# Nanobody variants against an Escherichia coli adhesin biosynthesis transcription regulatory family protein

Target sequence: MKLIIWFGDSQLNQSKVNIGSLFPGCVLEKHFWLLIEFSGMHSEKVINALREHLVSGHCRKDVCEKYNVSQGYFSSALIRIQRLSQLISNMVCYYIPSGTESTEKMQ

Starting nanobody, numbered sequentially along the chain: QVQLQESGGGLVQPGGSLRLSCAASGFTSSIVYMRWYRQAPGEEREFVAFIGSLAGTTNYADSVKGRFTISRDNGKNTLYLQMNSLKPEDTAVYFCVARGEREGSSWGQGTQVTVSS

All structures and outcomes were computed, not measured, with each effect inferred by comparing predicted interfaces.

## R to P at position 35, F to L at 50, S to E at 53 and E to D at 101

Per the model, these swaps probably impaired recognition severely, and the starting design was kept. No reliable complex emerged. Binder R35 had formed a salt bridge with target E44 and a hydrogen bond to the backbone of target H42, and proline could supply neither. The new glutamate at 53 may also have been repelled by target E37.

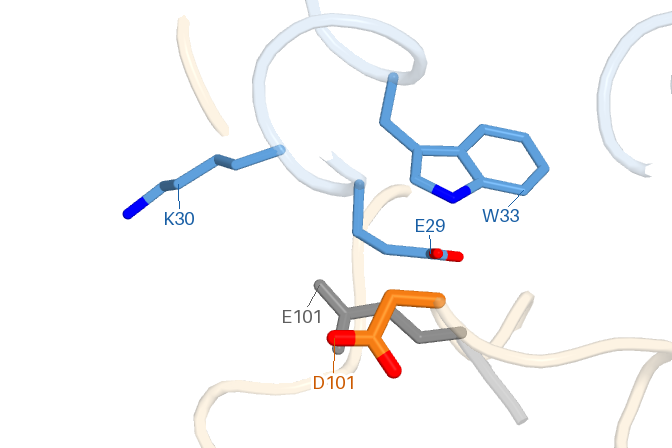
E to D at position 101 beside target E29, K30 and W33, with the old side chain gray, the new one orange and target residues blue. Only one of the repeated predictions is pictured each time, with dashes for its possible hydrogen bonds; the discussion ignores those that don't recur across predictions.

## Y to H at position 33, F to L at 50, L to H at 54 and T to L at 57

This candidate looked neither better nor worse in predicted binding and was not adopted. In CDR2, H54 kept the packing on target W33 and L34 and added a hydrogen bond to target E37, while L57 traded a side-chain bond to E37 for contact with target F38. Binder L50 lay against target H42 instead of E37. However, binder H33 and R35 no longer bonded to target E44, so gains and losses may have cancelled.

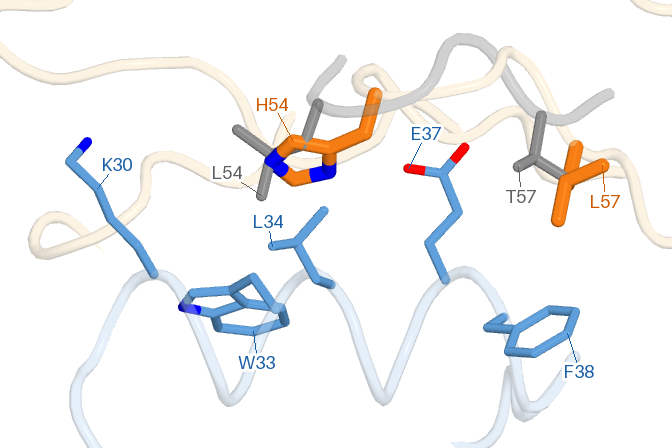
L to H at position 54 and T to L at 57, near target W33, L34, E37 and F38.

## Y to F at position 33, A to T at 55, E to R at 101 and S to P at 105

Predicted binding was judged far worse than that of the starting design, which was retained. The binder could not be placed with confidence. Y33 in CDR1 and S105 in CDR3 had both hydrogen-bonded to target E44, and removing their hydroxyls plausibly left that carboxylate short of partners.

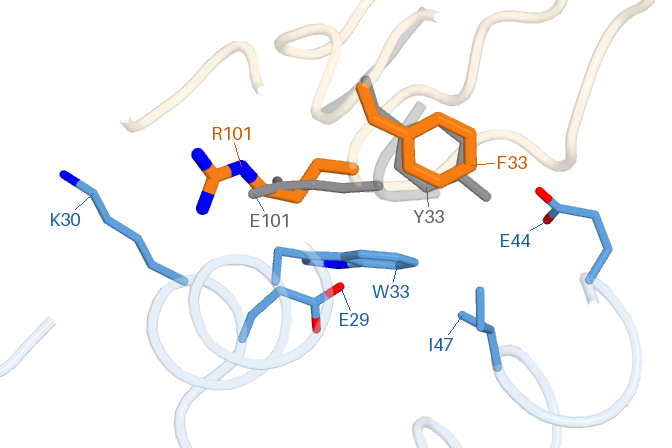
E to R at position 101 and Y to F at 33, near target E29, W33 and E44.

## Y to F at position 33, A to T at 55, E to Y at 101 and S to P at 105

Under these swaps, predicted affinity fell steeply, again without a dependable pose, and the starting design stayed. Only position 101, which had rested on target E29, differed from the previous candidate. Since a charged and an aromatic residue fared alike there, suspicion fell on the shared swaps, although losing the glutamate could also have mattered.

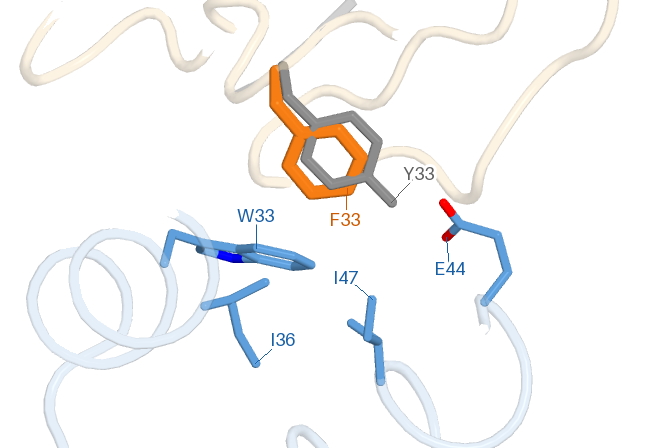
Y to F at position 33, near target W33, I36, E44 and I47.

## L to H at position 54, R to V at 99 and S to D at 105

This candidate was predicted to associate much less readily than the starting design and was dropped. Its pose was uncertain. Histidine at 54 had been tolerated earlier, which pointed toward CDR3. Valine removed binder R99's salt bridge to target E44 and hydrogen bond to target N48, while aspartate at 105 would have brought a like charge toward E44.

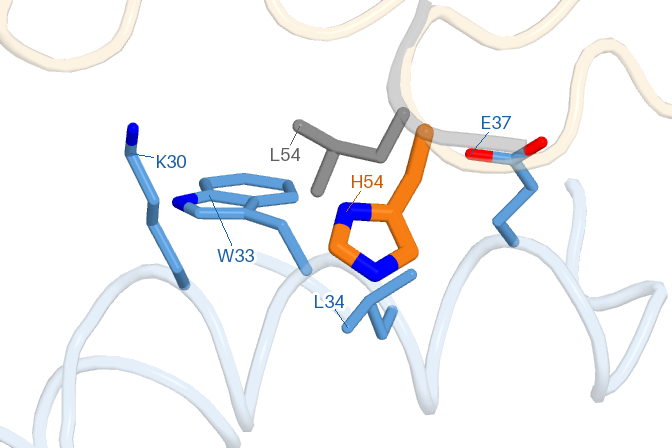
L to H at position 54, laid onto the earlier pose, near target W33, L34 and E37.

## Y to I at position 33, L to V at 54 and R to L at 99

Per the model, these swaps probably weakened recognition greatly, leaving no credible pose, and were discarded. All the original residues had packed on target W33. Their smaller aliphatic replacements may have covered its ring poorly, and those at 33 and 99 could not hydrogen-bond to target E44.

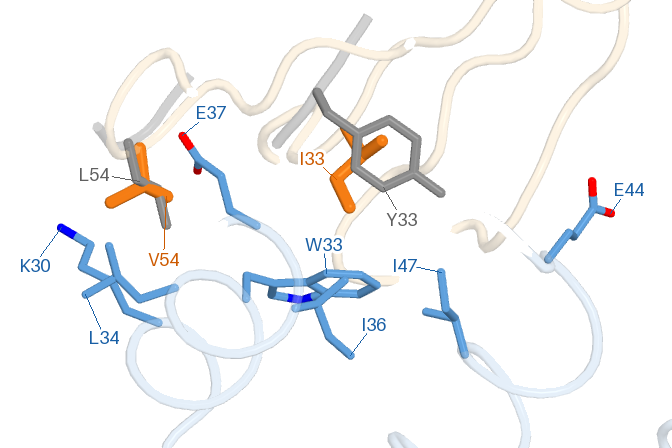
L to V at position 54 and Y to I at 33, near target W33, L34 and E44.

## Y to R at position 33, R to S at 35, T to V at 57 and R to Y at 99

This variant looked like a better binder in the prediction and became the best design so far. Binder Y99 packed on target W33, E44 and I47, replacing an arginine that had paired with E44 but sat close to the positive target R51. Binder R33 hydrogen-bonded to the backbone of target I36 and M41, a suitable role for a long hydrogen-bond donor.

Binder S35 made no lasting contact, but framework Y37 gained a bond to the backbone of target E44. Binder V57 kept the backbone bond to target E37, while binder F50 and N59 engaged target G40. The original salt bridges were thus dispensable in this setting, although no single swap could be credited.

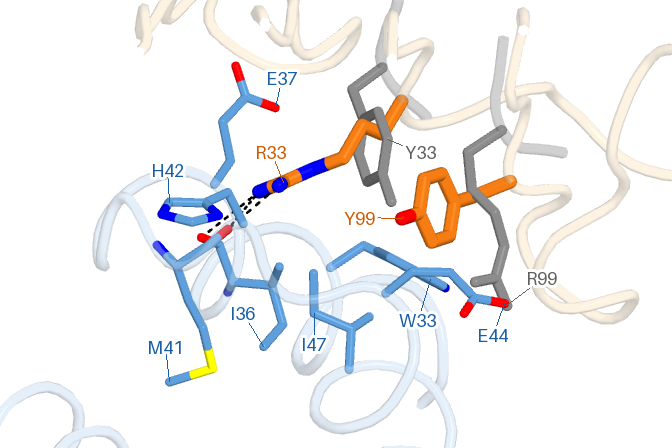
R to Y at position 99 and Y to R at 33, near target W33, I36, M41, E44 and I47.

## S to N at position 53, L to F at 54 and G to P at 56

Predicted binding was judged better, and this candidate became the best design so far. Binder F54 spread across target K30, W33, L34 and E37, where leucine had packed only on W33 and L34. A broad ring plausibly suited this helical face. Binder N53 gained a backbone hydrogen bond to target E37, whereas P56, lacking an amide hydrogen, gave one up but may have stiffened CDR2. Binder E101 also gained contact with target K30. The individual contributions were not separated.

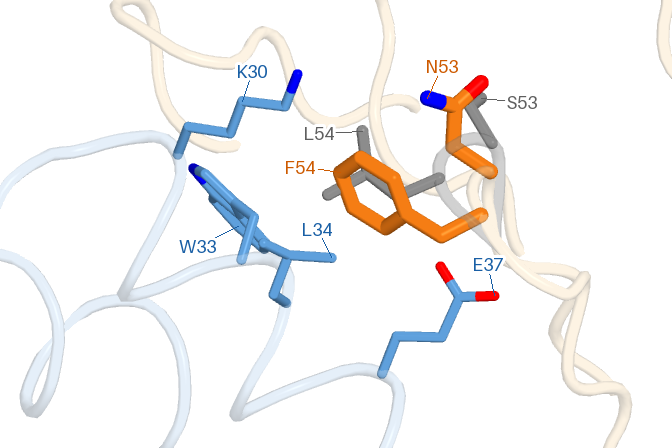
L to F at position 54 and S to N at 53, near target K30, W33, L34 and E37.

## V to Y at position 57, R to L at 102 and G to T at 104

Under these swaps, predicted affinity dropped sharply, so they were not kept. No trustworthy pose remained. Tyrosine may have been too bulky where binder V57 had rested on target E37. In CDR3, R102 had contacted target E29 and R51, and replacing it along with the flexible G104 could have reshaped the loop.

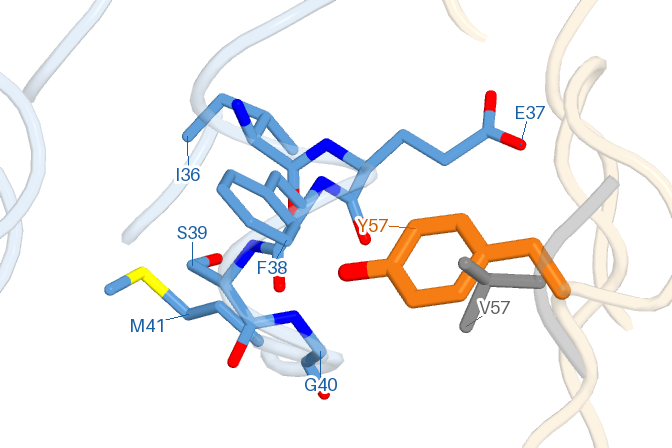
V to Y at position 57, laid onto the earlier pose, near target E37, F38 and G40.

## R to G at position 33, F to L at 54 and Y to R at 99

This candidate was predicted to associate far less readily than the best design so far and was set aside. The model found no convincing arrangement. Glycine could not reach the backbone of target I36 and M41 as binder R33 had, and the other swaps removed aromatic rings from target W33. L54 and R99 had served in the starting design, but alongside binder Y33 and R35.

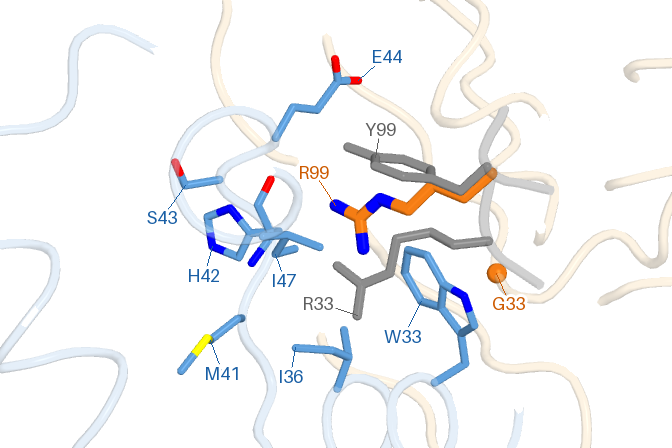
Y to R at position 99 and R to G at 33, near target W33, I36, M41 and E44.

## F to Q at position 50, R to F at 102 and S to R at 105

Per the model, these swaps probably impaired recognition heavily, and none was carried forward. Binder R105 formed a salt bridge with target E44 but lost serine's bond to target N48. Binder Q50 only grazed target H42, where phenylalanine had packed on G40 and H42, and F102 lost the backbone bond to target R51. Binder R33 and Y37 also lost bonds to the target backbone. The new charge pair apparently could not offset this looser fit.

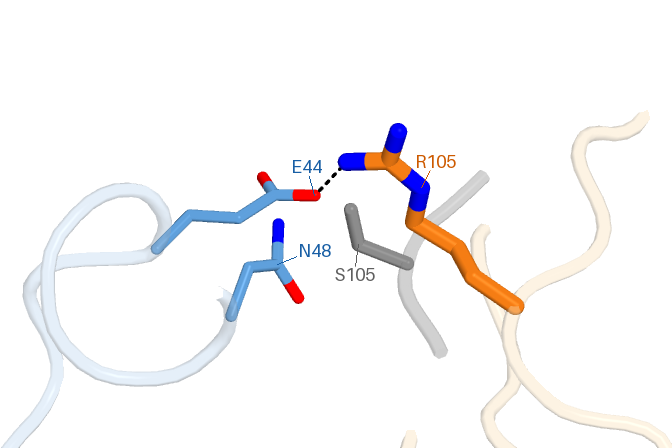
S to R at position 105, near target E44 and N48.

## V to I at position 57, V to A at 97 and S to V at 105

This variant looked like a much worse binder in the prediction and was not adopted. Binder I57 kept its hold on target E37 and also reached F38, while A97 gave up only a marginal contact. Binder V105, however, could not reproduce serine's hydrogen bonds to target E44 and N48, and binder Y99 lost contact with target I47. The missing hydroxyl was the likeliest cause.

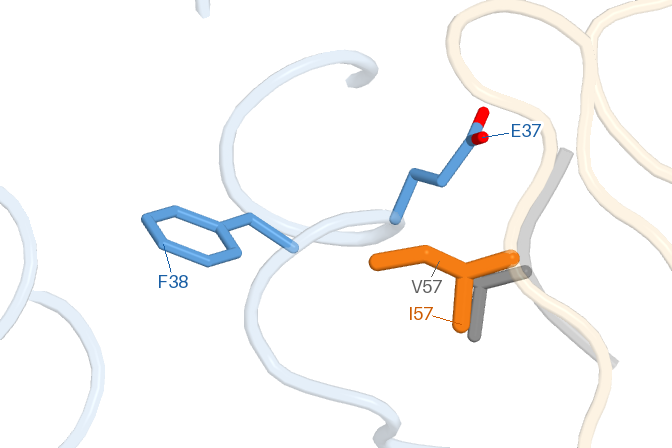
V to I at position 57, near target E37 and F38.

## G to L at position 52, Y to N at 99 and R to M at 102

Predicted binding was judged far worse, with no secure pose, and the best design so far stood. Asparagine was probably too small and polar to replace binder Y99 against target W33 and I47. Leucine at 52 may also have crowded CDR2 where glycine had lain close to target E37.

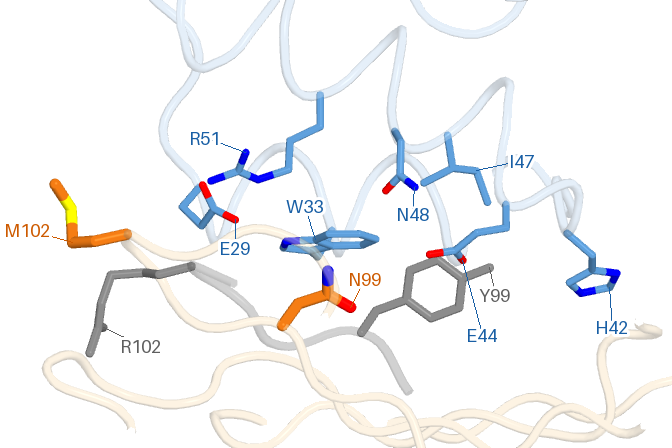
Y to N at position 99 and R to M at 102, near target E29, W33, I47 and R51.

## F to Y at position 50, G to R at 52, E to N at 103 and G to K at 104

Under these swaps, predicted affinity moved far downward, and the candidate was dropped. Its placement was unreliable. Apart from F50, the replaced binder residues had made only faint contact, so lost interactions explained little. Long side chains in place of the glycines may have distorted the loops, and binder K104 would have approached the positive target R51.

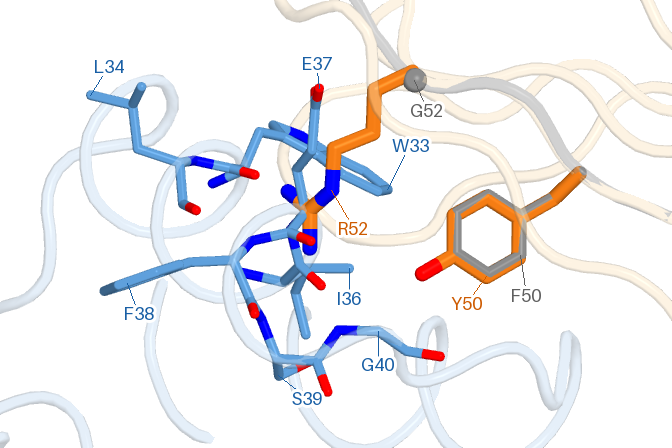
F to Y at position 50 and G to R at 52, laid onto the earlier pose, near target E37 and G40.

## V to Y at position 32, R to F at 33, V to T at 57 and Y to R at 99

This candidate was predicted to associate much less readily and was not retained. Binder Y32 and T57 preserved the earlier contacts. Binder F33 packed on target W33 and I47 but surrendered the bonds to the backbone of I36 and M41, and binder Y37 lost its bonds to the target backbone too. Binder R99 again lay near target R51, now without its original salt bridge. Added aromatic packing in CDR1 apparently did not compensate.

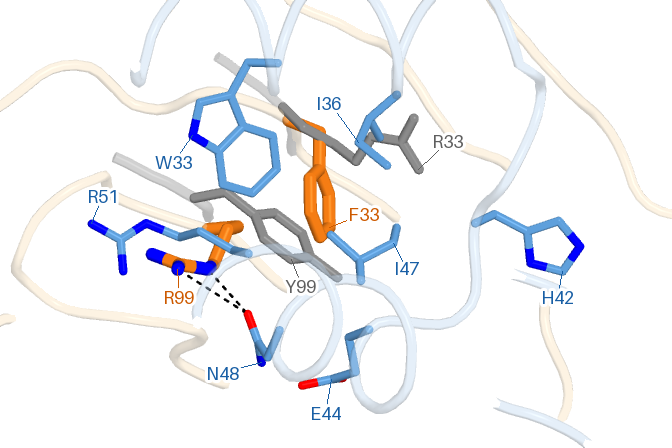
Y to R at position 99 and R to F at 33, near target W33, I47, N48 and R51.

## Y to W at position 99, E to Y at 101 and S to H at 105

Per the model, these swaps probably reduced recognition substantially, and they were discarded. Binder W99 extended its packing to target N48, and Y101 still covered target E29, K30 and W33 but traded its hydrogen bonds there for one to R51. Binder H105, Y37 and W107 lost their hydrogen bonds to target E44. The larger rings may have disturbed the polar fit around that residue.

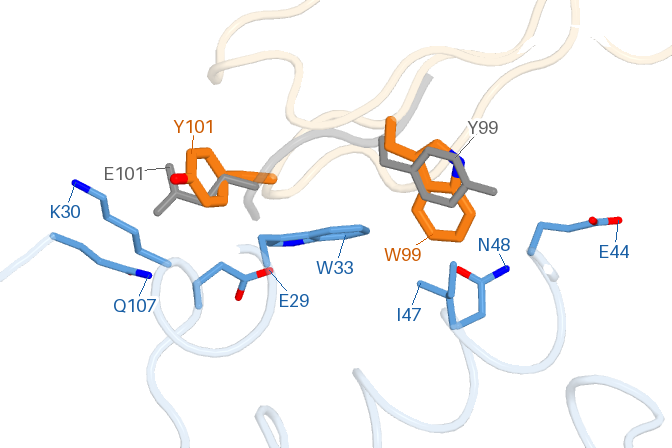
E to Y at position 101 and Y to W at 99, near target K30, W33, E44 and N48.

## F to Y at position 50, F to L at 54 and G to S at 100

This variant looked like a far worse binder in the prediction and was set aside. Binder Y50 and S100 touched the same residues as their predecessors. Binder L54 gained target F38 but no longer reached K30 or W33, and binder A55 lost its backbone bond to target E37. Binder E101 gained a salt bridge to target K30 while losing other contacts. This was consistent with a useful ring at 54, without isolating its effect.

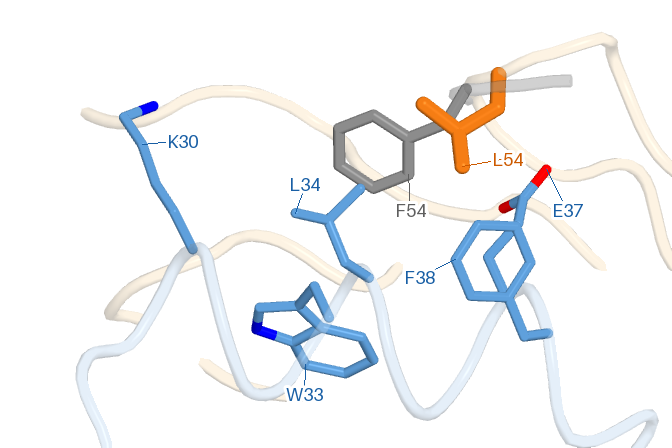
F to L at position 54, near target K30, W33, L34, E37 and F38.

## F to M at position 50, A to V at 55 and S to G at 105

Predicted binding was judged far worse, and the best design so far was kept. The binder shifted on the target. Its V55 still bonded to target E37, but M50 left target G40 and H42, and G105 lost the bonds to target E44 and N48. Binder R33 turned from the backbone of target I36 and M41 to a salt bridge with E44. Positions 50 and 105 may together have held the earlier orientation.

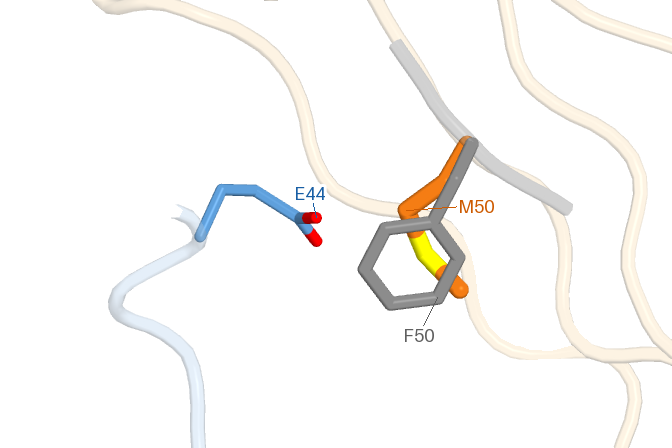
F to M at position 50 near target E44, with the old binder laid onto the new pose.

## Final design

The best design overall carried Y to R at position 33, R to S at 35, S to N at 53, L to F at 54, G to P at 56, T to V at 57 and R to Y at 99. It was predicted to bind far better than the starting nanobody, with a confidently modelled interface.

Final sequence: QVQLQESGGGLVQPGGSLRLSCAASGFTSSIVRMSWYRQAPGEEREFVAFIGNFAPVTNYADSVKGRFTISRDNGKNTLYLQMNSLKPEDTAVYFCVAYGEREGSSWGQGTQVTVSS

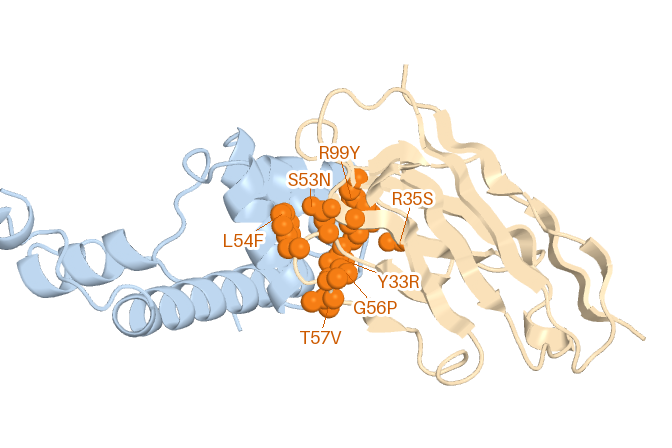
The whole final complex, with the target pale blue, the binder pale orange and side chains that differ from the start as orange spheres.

## What the predictions favored

The predictions favored aromatic cover of the helical surface around target W33, with binder F54 reaching K30 and L34, and binder Y99 reaching E44 and I47. Target E37 was held by the CDR2 backbone at positions 53, 54, 55 and 57. The target segment from I36 to E44 suited hydrogen-bond donors directed at its backbone, namely binder R33, Y37 and N59, with binder F47 and F50 packing on target H42. Target E44 was well served by neutral partners, binder S105 and W107, while binder E101 and R102 covered the region around target E29.

The predictions disfavored candidates that replaced binder S105, removed the ring at 54 or 99 once it was present, or put large side chains in place of G52 or G104. New salt bridges to target E44 did not rescue candidates that lost packing and backbone hydrogen bonds. Because swaps were always made in groups, these preferences remained inferences about combinations.